A tyrosine on a short helix, close to a glycine-rich loop, marks one end of this site, which runs across several strands to a loop bearing an aspartate. The target is a bacterial FeS cluster biogenesis domain-containing protein, and the binder is a nanobody.

Target: MNLFEITDEAKNQIEKLLKKNPGKYAVSLAVNGGGCAGFKYEWGFADTKESIAGGDHIEDWQTGRFVVDEVSMMYIAGTKIDFVEETFGSQFEISNPNSKASCGCGESFGV

Starting nanobody: EVQLVESGGGVVQPGGSLRLSCVASRITDFRGIVAWYRQTPGNQRDWLATIESNGYITYADSVKGRFTVSRDNAKNTVYLQMNSLRPEDTALYYCRDNQSWYWGQGTLVTVSS

Co-folded model of the target and the binder:
């Protein structure tokens, strides 16, 4: 059961990142989400399968692998993870399709 | 790149206290997302507490009220203060940087009379 959505575009980018970094087990996301400062997303890698703890969330679709720690999962539940290409750059985007308010601070709103 | 080393484990009686340290090497300004875990034989590592880069802290229900996390940025160190220890707290304790997903070797805590 998926607690968040990950688009084909985001999966394709994750696959590309792992192909370019063949020593890495998975692409990872950690979230600084406490307080009113807004969510700050920290992308990285888990180097090995042994990096994973029992409560970590793993998405494995054969050609790519994505991991999120237990606390960060609480912050991304119900969100959509996408990858967007624009004229001057490309980036992962994380959005909440329900537009639920989390805090009145400016940046927490803009995910 | 970030290497974490746990220390402070030992043998204590029930009701006792210990303070564990998780020290980051090779970085003078360590501000990662750091979490504490523990492991008993035959089991996976279980999450205990997380301190975020901005200082926000989340605890597992099993340790809330007994364990306290803190960070000393000047020393690149995260602490786990464990009070009111019980025999079921006996385990190997690990910290992990949840951005780099690197573990230390762990520090053993034994609670027995």
């Amino acid at each position: 059961m998926n607690l968040f959505e990950i688009t084909d575009e985001a999966k394709n980018q994750i696959e590309k990142l792992l192909k370019k970094n063949p020593g890495k087990y998975a692409v990872s996301l950690a979230v600084n989400g406490g307080g009113c400062a807004g969510f700050k997303y920290e992308w990285g890698f888990a180097d090995t399968k042994e990096s994973i703890a029992g409560g970590d969330h793993i998405e494995d679709w054969q050609t790519g692998r994505f991991v999120v720690d237990e606390v960060s999962m609480m912050y991304i539940a119900g969100t959509k993870i996408d990858f967007v290409e624009e004229t001057f750059g490309s980036q992962f985007e994380i959005s909440n399709p329900n537009s639920k308010a989390s805090c009145g601070c400016g940046e927490s709103f803009g995910v | 790149e970030v290497q974490l080393v746990e220390s402070g484990g030992g043998v204590v009686q029930p009701g006792g206290s210990l303070r564990l340290s998780c020290v980051a090497s090779r970085i003078t300004d360590f501000r990662g997302i750091v979490a504490w875990y523990r492991q008993t034989p035959g089991n996976q590592r279980d999450w205990l507490a997380t301190i975020e880069s901005n200082g926000y802290i989340t605890y597992a229900d099993s340790v809330k009220g007994r364990f306290t996390v803190s960070r000393d940025n000047a020393k690149n160190t995260v602490y786990l203060q464990m009070n009111s220890l019980r025999p079921e707290d006996t385990a190997l304790y690990y910290c992990r940087d949840n951005q780099s997903w690197y573990w230390g070797q762990g520090t053993l805590v034994t609670v027995s009379s």

Numbering is sequential along each chain, not by an antibody scheme. Every structure and effect on binding here is computed, not measured. Each variant is compared with the working design, the best so far, which is initially the starting nanobody.

With glutamine in place of Arg96 in the binder's CDR3, the predicted effect is strongly negative. Arginine forms a salt bridge with target Asp56 and a hydrogen bond to the backbone of target Ser51. The variant has no reliable docked position, plausibly because shorter, uncharged glutamine cannot replace that pairing.

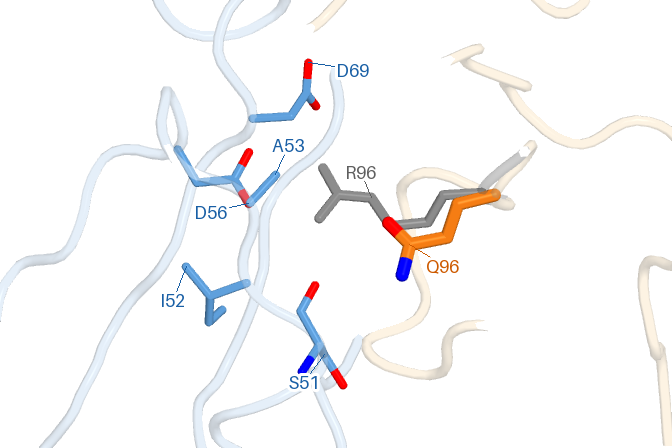
Glutamine in place of Arg96, overlaid on the earlier pose near target Ser51 and Asp56, with the old side chain gray, the new one orange and target residues blue. Only one of the repeated predictions is pictured each time, with dashes for its possible hydrogen bonds; the discussion ignores those that don't recur across predictions.

Aspartate in place of Asn54, in the binder's CDR2, has a negative predicted effect. Asparagine hydrogen-bonds to the backbone of target Gly34, whereas aspartate only grazes target Asn32 and Gly33. The shapes are similar, so losing the amide, which can donate a hydrogen bond, may be the cost.

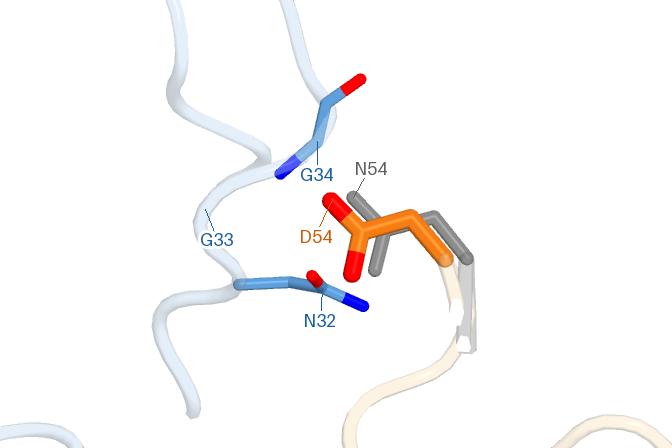
Aspartate in place of Asn54, by target Asn32, Gly33 and Gly34.

For alanine in place of the binder's Ser53, the prediction is neutral. Serine bonds to target Asn32 through both backbone and side chain. Alanine keeps only the backbone bond, so the hydroxyl looks dispensable. With no gain, serine stays.

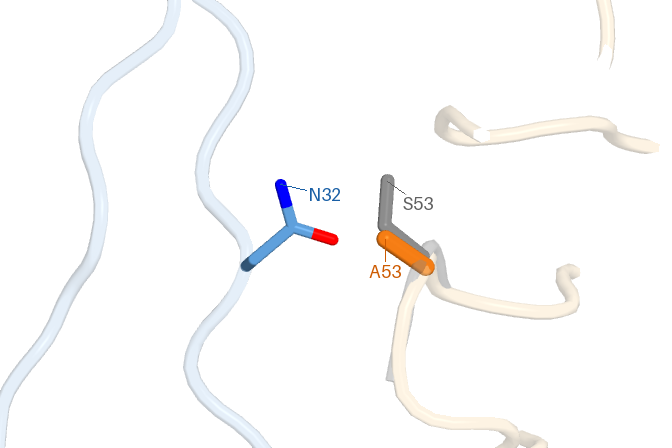
Alanine in place of Ser53, beside target Asn32.

Tyrosine in place of the binder's Asn98 gives a strongly negative predicted effect. Asparagine rests against target Asp69, and the variant cannot be placed with confidence. The ring may be too bulky for this part of CDR3.

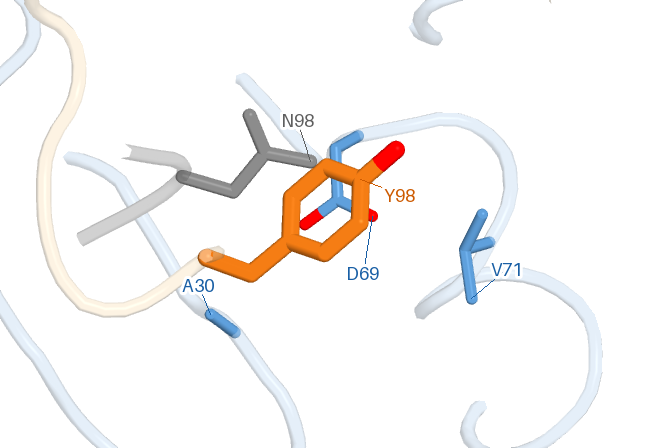
Tyrosine in place of Asn98, near target Ala30, Asp69 and Val71.

Leucine in place of the binder's Asn54 comes out negative in the prediction. It loses the bond to target Gly34 and merely brushes that residue and Ala37, while binder Glu52 shifts its packing from target Asn32 to Gly33. Like aspartate, leucine lacks a side-chain donor, which suggests this loop favors the amide.

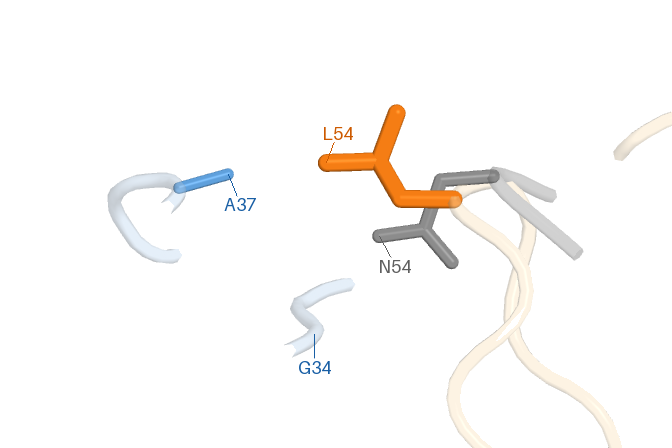
Leucine in place of Asn54, near target Gly34 and Ala37.

Put methionine in place of the binder's Ser53 and the predicted effect is strongly negative. Methionine reaches target Glu42, but both bonds to target Asn32 disappear, as does binder Ile33's contact with it. Since alanine is tolerated, the likely problem is a long side chain displacing the backbone.

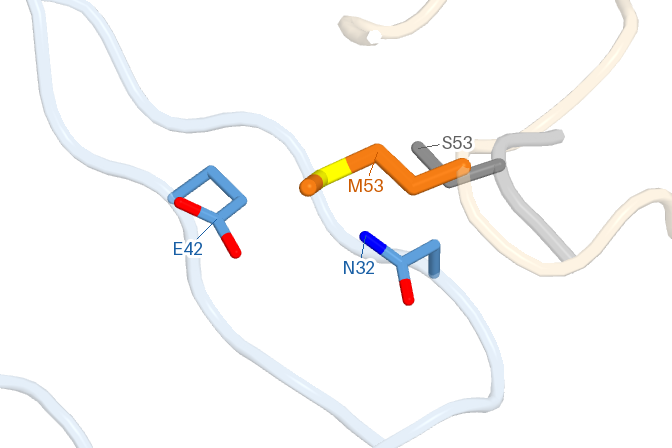
Methionine in place of Ser53, with target Asn32 and Glu42.

Isoleucine in place of Thr50, in the binder's CDR2, is negative in its predicted effect. It turns a faint contact with target Val71 into proper packing, but framework Arg45 of the binder loses its backbone hydrogen bond to target Gly54. These contacts do not clearly explain the decline.

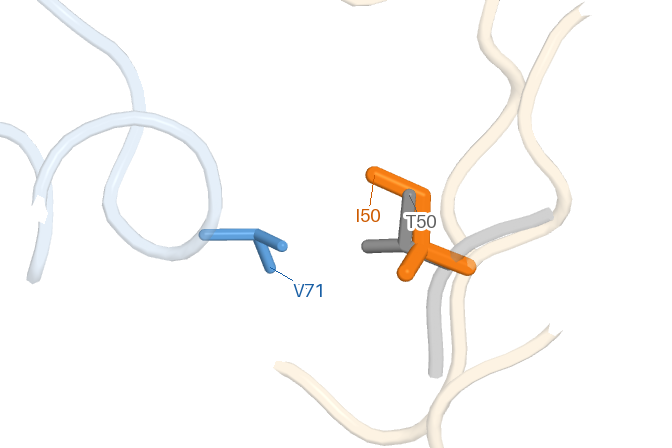
Isoleucine in place of Thr50, against target Val71.

Valine in place of the binder's Thr58 is predicted to be neutral. Threonine skims target Val71, Met74 and Tyr75, while valine sits firmly against Val71. The bond from binder Arg45 to target Gly54 goes here too, so losing it need not be costly. The working design is unchanged.

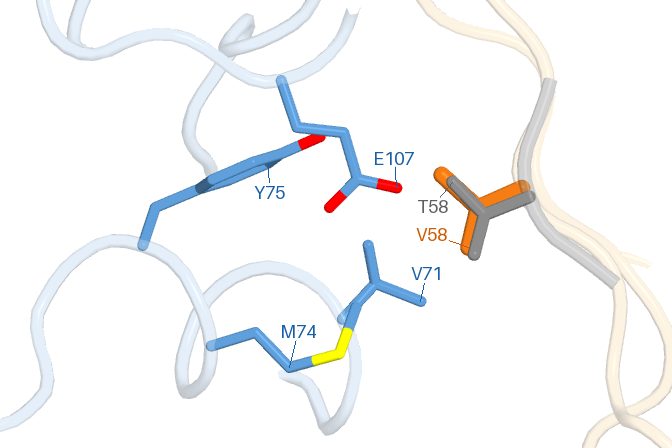
Valine in place of Thr58, near target Val71, Met74 and Tyr75.

With tyrosine in place of the binder's Arg96, the prediction is strongly negative, and no dependable pose emerges. Neither this large ring nor glutamine substitutes for arginine, which points to a need for a long, positively charged side chain facing target Asp56.

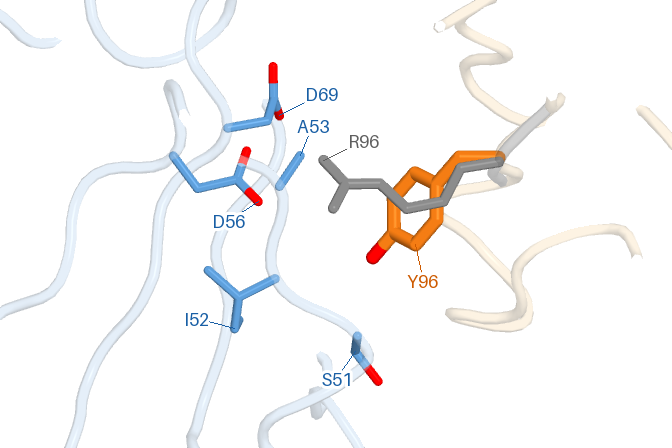
Tyrosine in place of Arg96, overlaid on the earlier pose near target Ser51 and Asp56.

Methionine in place of the binder's Glu52 has a positive predicted effect. Glutamate hydrogen-bonds to target Tyr75 and the backbone of Gly33 and Gly34. Methionine gives up those bonds but nestles against target Val31, Asn32, Gly33, Phe39 and Tyr75. This partly hydrophobic patch probably suits a flexible nonpolar chain better than a charge that must shed its water. Binder Asn54 now leans on target Gly33, while binder Gln44 and Arg45 let go of target Gly54. This variant becomes the working design.

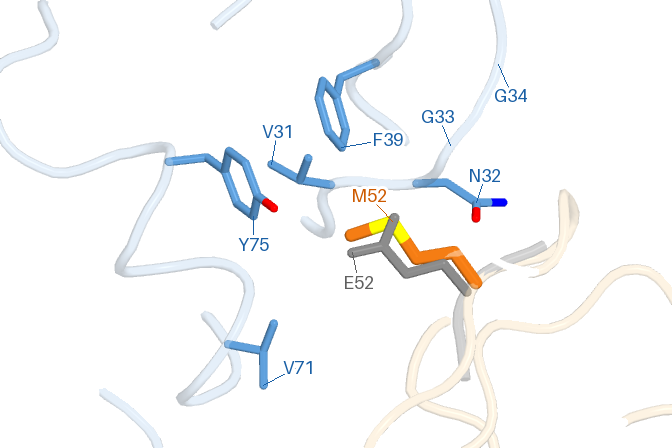
Methionine in place of Glu52, among target Val31, Asn32, Gly33, Phe39 and Tyr75.

For tyrosine in place of Trp101, in the binder's CDR3, the predicted effect is positive. Tyrosine retains packing on target Ser28, Ala46, Ser51, Ile52 and Val67 but drops the contacts with Asp56 and Val68. It trades hydrogen bonds with target Ser28 and Ser51 for one to the backbone of Asp69. In CDR1, binder Arg31 gains a salt bridge with target Glu42 and a backbone bond to Asn32. The smaller ring may let the whole binder seat better. The working design now carries Met52 and Tyr101.

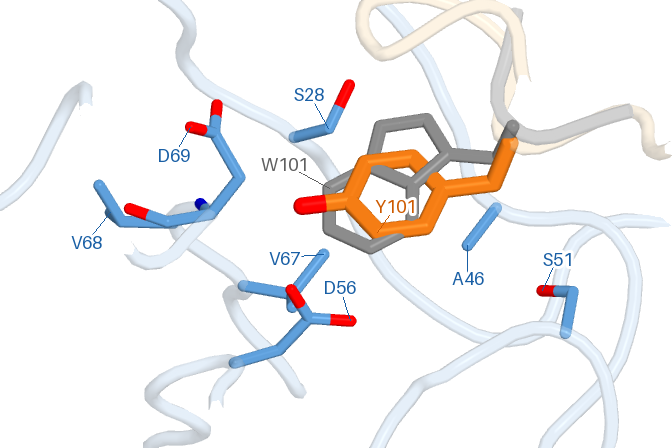
Tyrosine in place of Trp101, among target Ser28, Ala46, Ser51, Val67 and Asp69.

Valine in place of Ile33, in the binder's CDR1, proves neutral in the prediction. Isoleucine touches target Asn32 and Glu42, and the shorter valine reaches only Asn32. Binder Arg31 also loses its salt bridge to Glu42, so that pairing seems optional. Isoleucine stays.

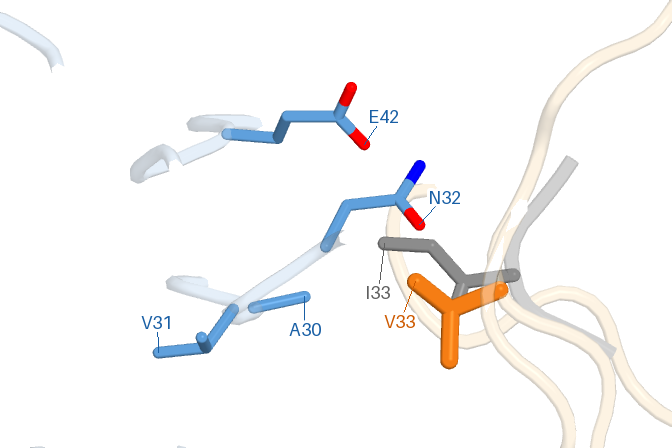
Valine in place of Ile33, near target Asn32 and Glu42.

The predicted effect of tryptophan in place of the binder's Ser100 is neutral. Serine hardly meets target Phe45, Ala46 and Asp47, whereas tryptophan lies against target Gly44. Binder Ile33 picks up target Ala30, but both it and Arg31 leave target Glu42. Gains and losses may cancel, and the substitution is not kept.

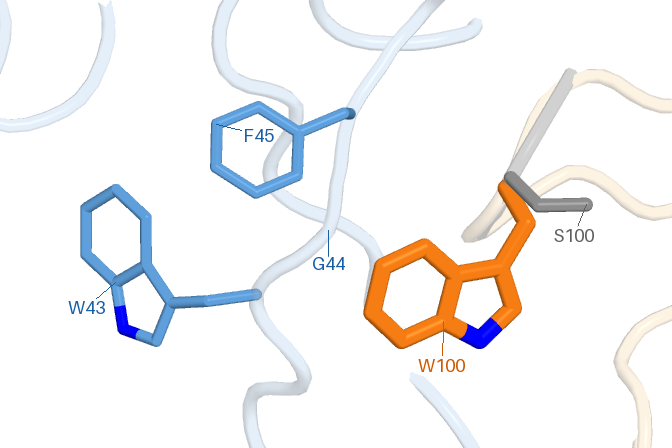
Tryptophan in place of Ser100, by target Trp43, Gly44 and Phe45.

Histidine in place of the binder's Tyr101 yields a negative predicted effect. Of tyrosine's packing partners it keeps only target Ala46 and Val67, and it bonds to the backbone of Ser51 instead of Asp69. Binder Arg31 and Ile33 again lose target Glu42, with Ile33 gaining Ala30. The smaller, more polar ring probably underfills the pocket.

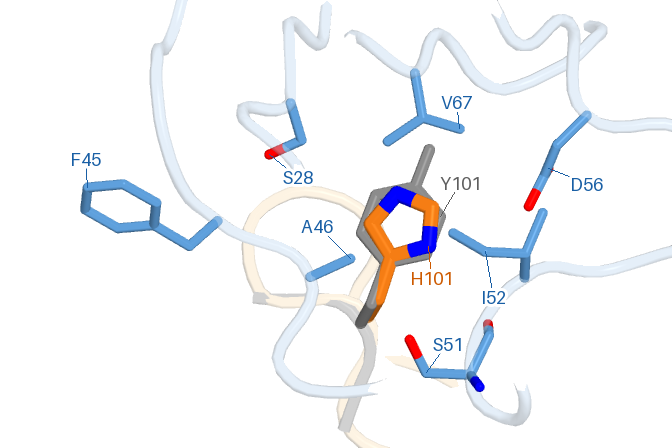
Histidine in place of Tyr101, near target Ala46, Ser51 and Val67.

With threonine in place of the binder's Tyr101, the predicted effect is strongly negative. No trustworthy pose remains to inspect, but threonine is presumably too short to span the pocket from target Ala46 to Val67. Together with histidine, it argues for a ring of about tyrosine's size.

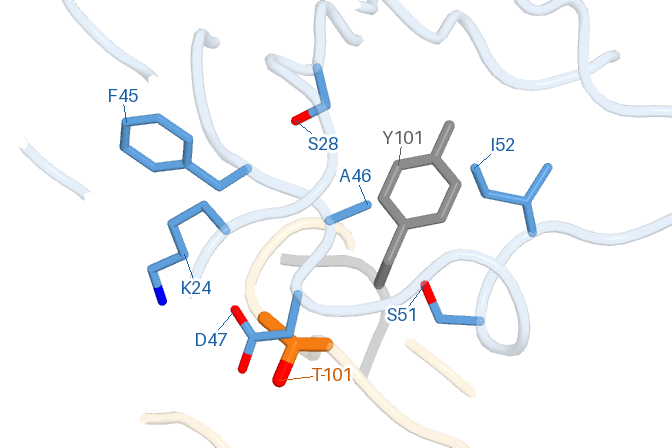
Threonine in place of Tyr101, overlaid on the earlier pose near target Ser28, Ala46, Ser51 and Ile52.

Histidine in place of the binder's Gln99 is neutral by prediction. Both residues bond through their backbone to target Ser28 and through their side chain to the backbone of target Trp43, which may explain the tolerance. Packing moves from Trp43 to target Glu42 and Gly44, while binder Ile33 loses target Glu42 and binder Tyr101 loses target Ile52. Glutamine stays.

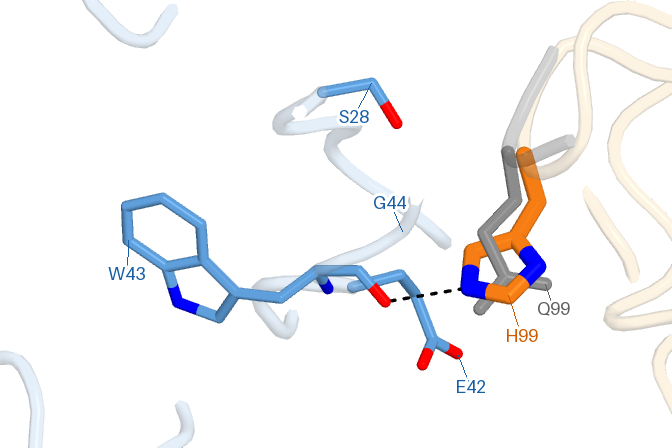
Histidine in place of Gln99, with target Ser28, Glu42, Trp43 and Gly44.

Threonine in place of the binder's Ser100 has a neutral predicted effect. It stays just as loosely associated with target Phe45, Ala46 and Asp47, and binder Gln99 stops packing against target Trp43. The extra methyl seems to add nothing, so serine is retained.

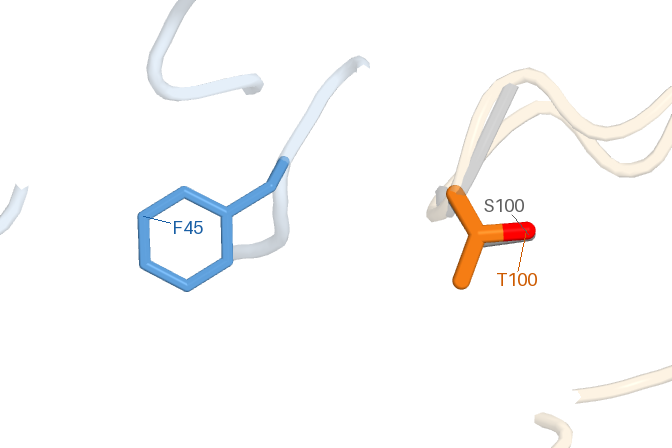
Threonine in place of Ser100, near target Phe45.

For isoleucine in place of the binder's Ser100, the predicted effect is negative. Isoleucine only grazes target Phe45. Binder Gln44, Tyr56 and Gln99 gain contacts with target Gly54, Phe39 and Glu42 respectively, but binder Arg31 loses both Glu42 and its backbone bond to target Asn32. Since tryptophan is tolerated, bulk alone is an unlikely cause. That lost backbone bond may matter more.

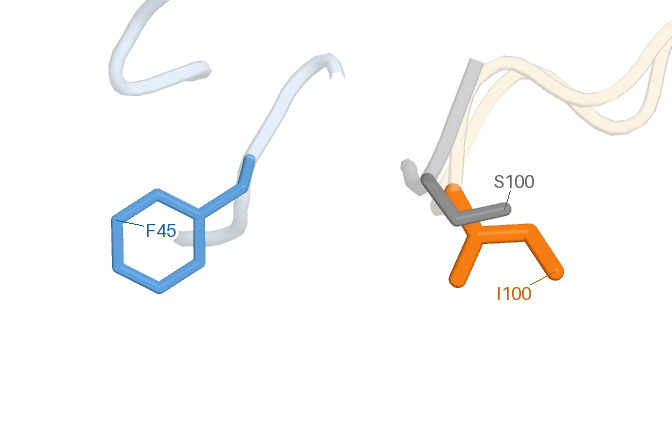
Isoleucine in place of Ser100, near target Phe45.

The best design overall has methionine in place of Glu52 and tyrosine in place of Trp101. Its interface is modelled with confidence, and the predicted effect relative to the start is strongly positive.

Final nanobody: EVQLVESGGGVVQPGGSLRLSCVASRITDFRGIVAWYRQTPGNQRDWLATIMSNGYITYADSVKGRFTVSRDNAKNTVYLQMNSLRPEDTALYYCRDNQSYYWGQGTLVTVSS

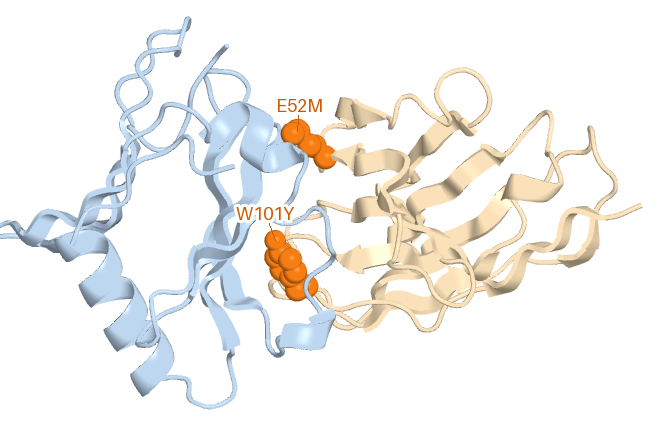
The final complex, with the target pale blue, the binder pale orange and the side chains that differ from the start as orange spheres.

The predictions favor a binder that grips this target in two places. In CDR3, they call for arginine at 96 facing target Asp56, and tyrosine at 101 filling the pocket around target Ala46, Ile52 and Val67 while bonding to the Asp69 backbone. In CDR2, they prefer nonpolar methionine at 52 against target Val31, Phe39 and Tyr75, a small residue at 53 that preserves the backbone bond to target Asn32, and asparagine at 54 beside the glycine-rich loop.

Binder positions 33, 58 and 99 accept the modest changes tried, and position 100 takes serine, threonine or tryptophan, none with a predicted gain. The substitutions to avoid are those that remove the charge at 96, shrink the ring at 101 below tyrosine, add bulk at 53 or 98, replace the amide at 54, or put isoleucine at 50 or 100.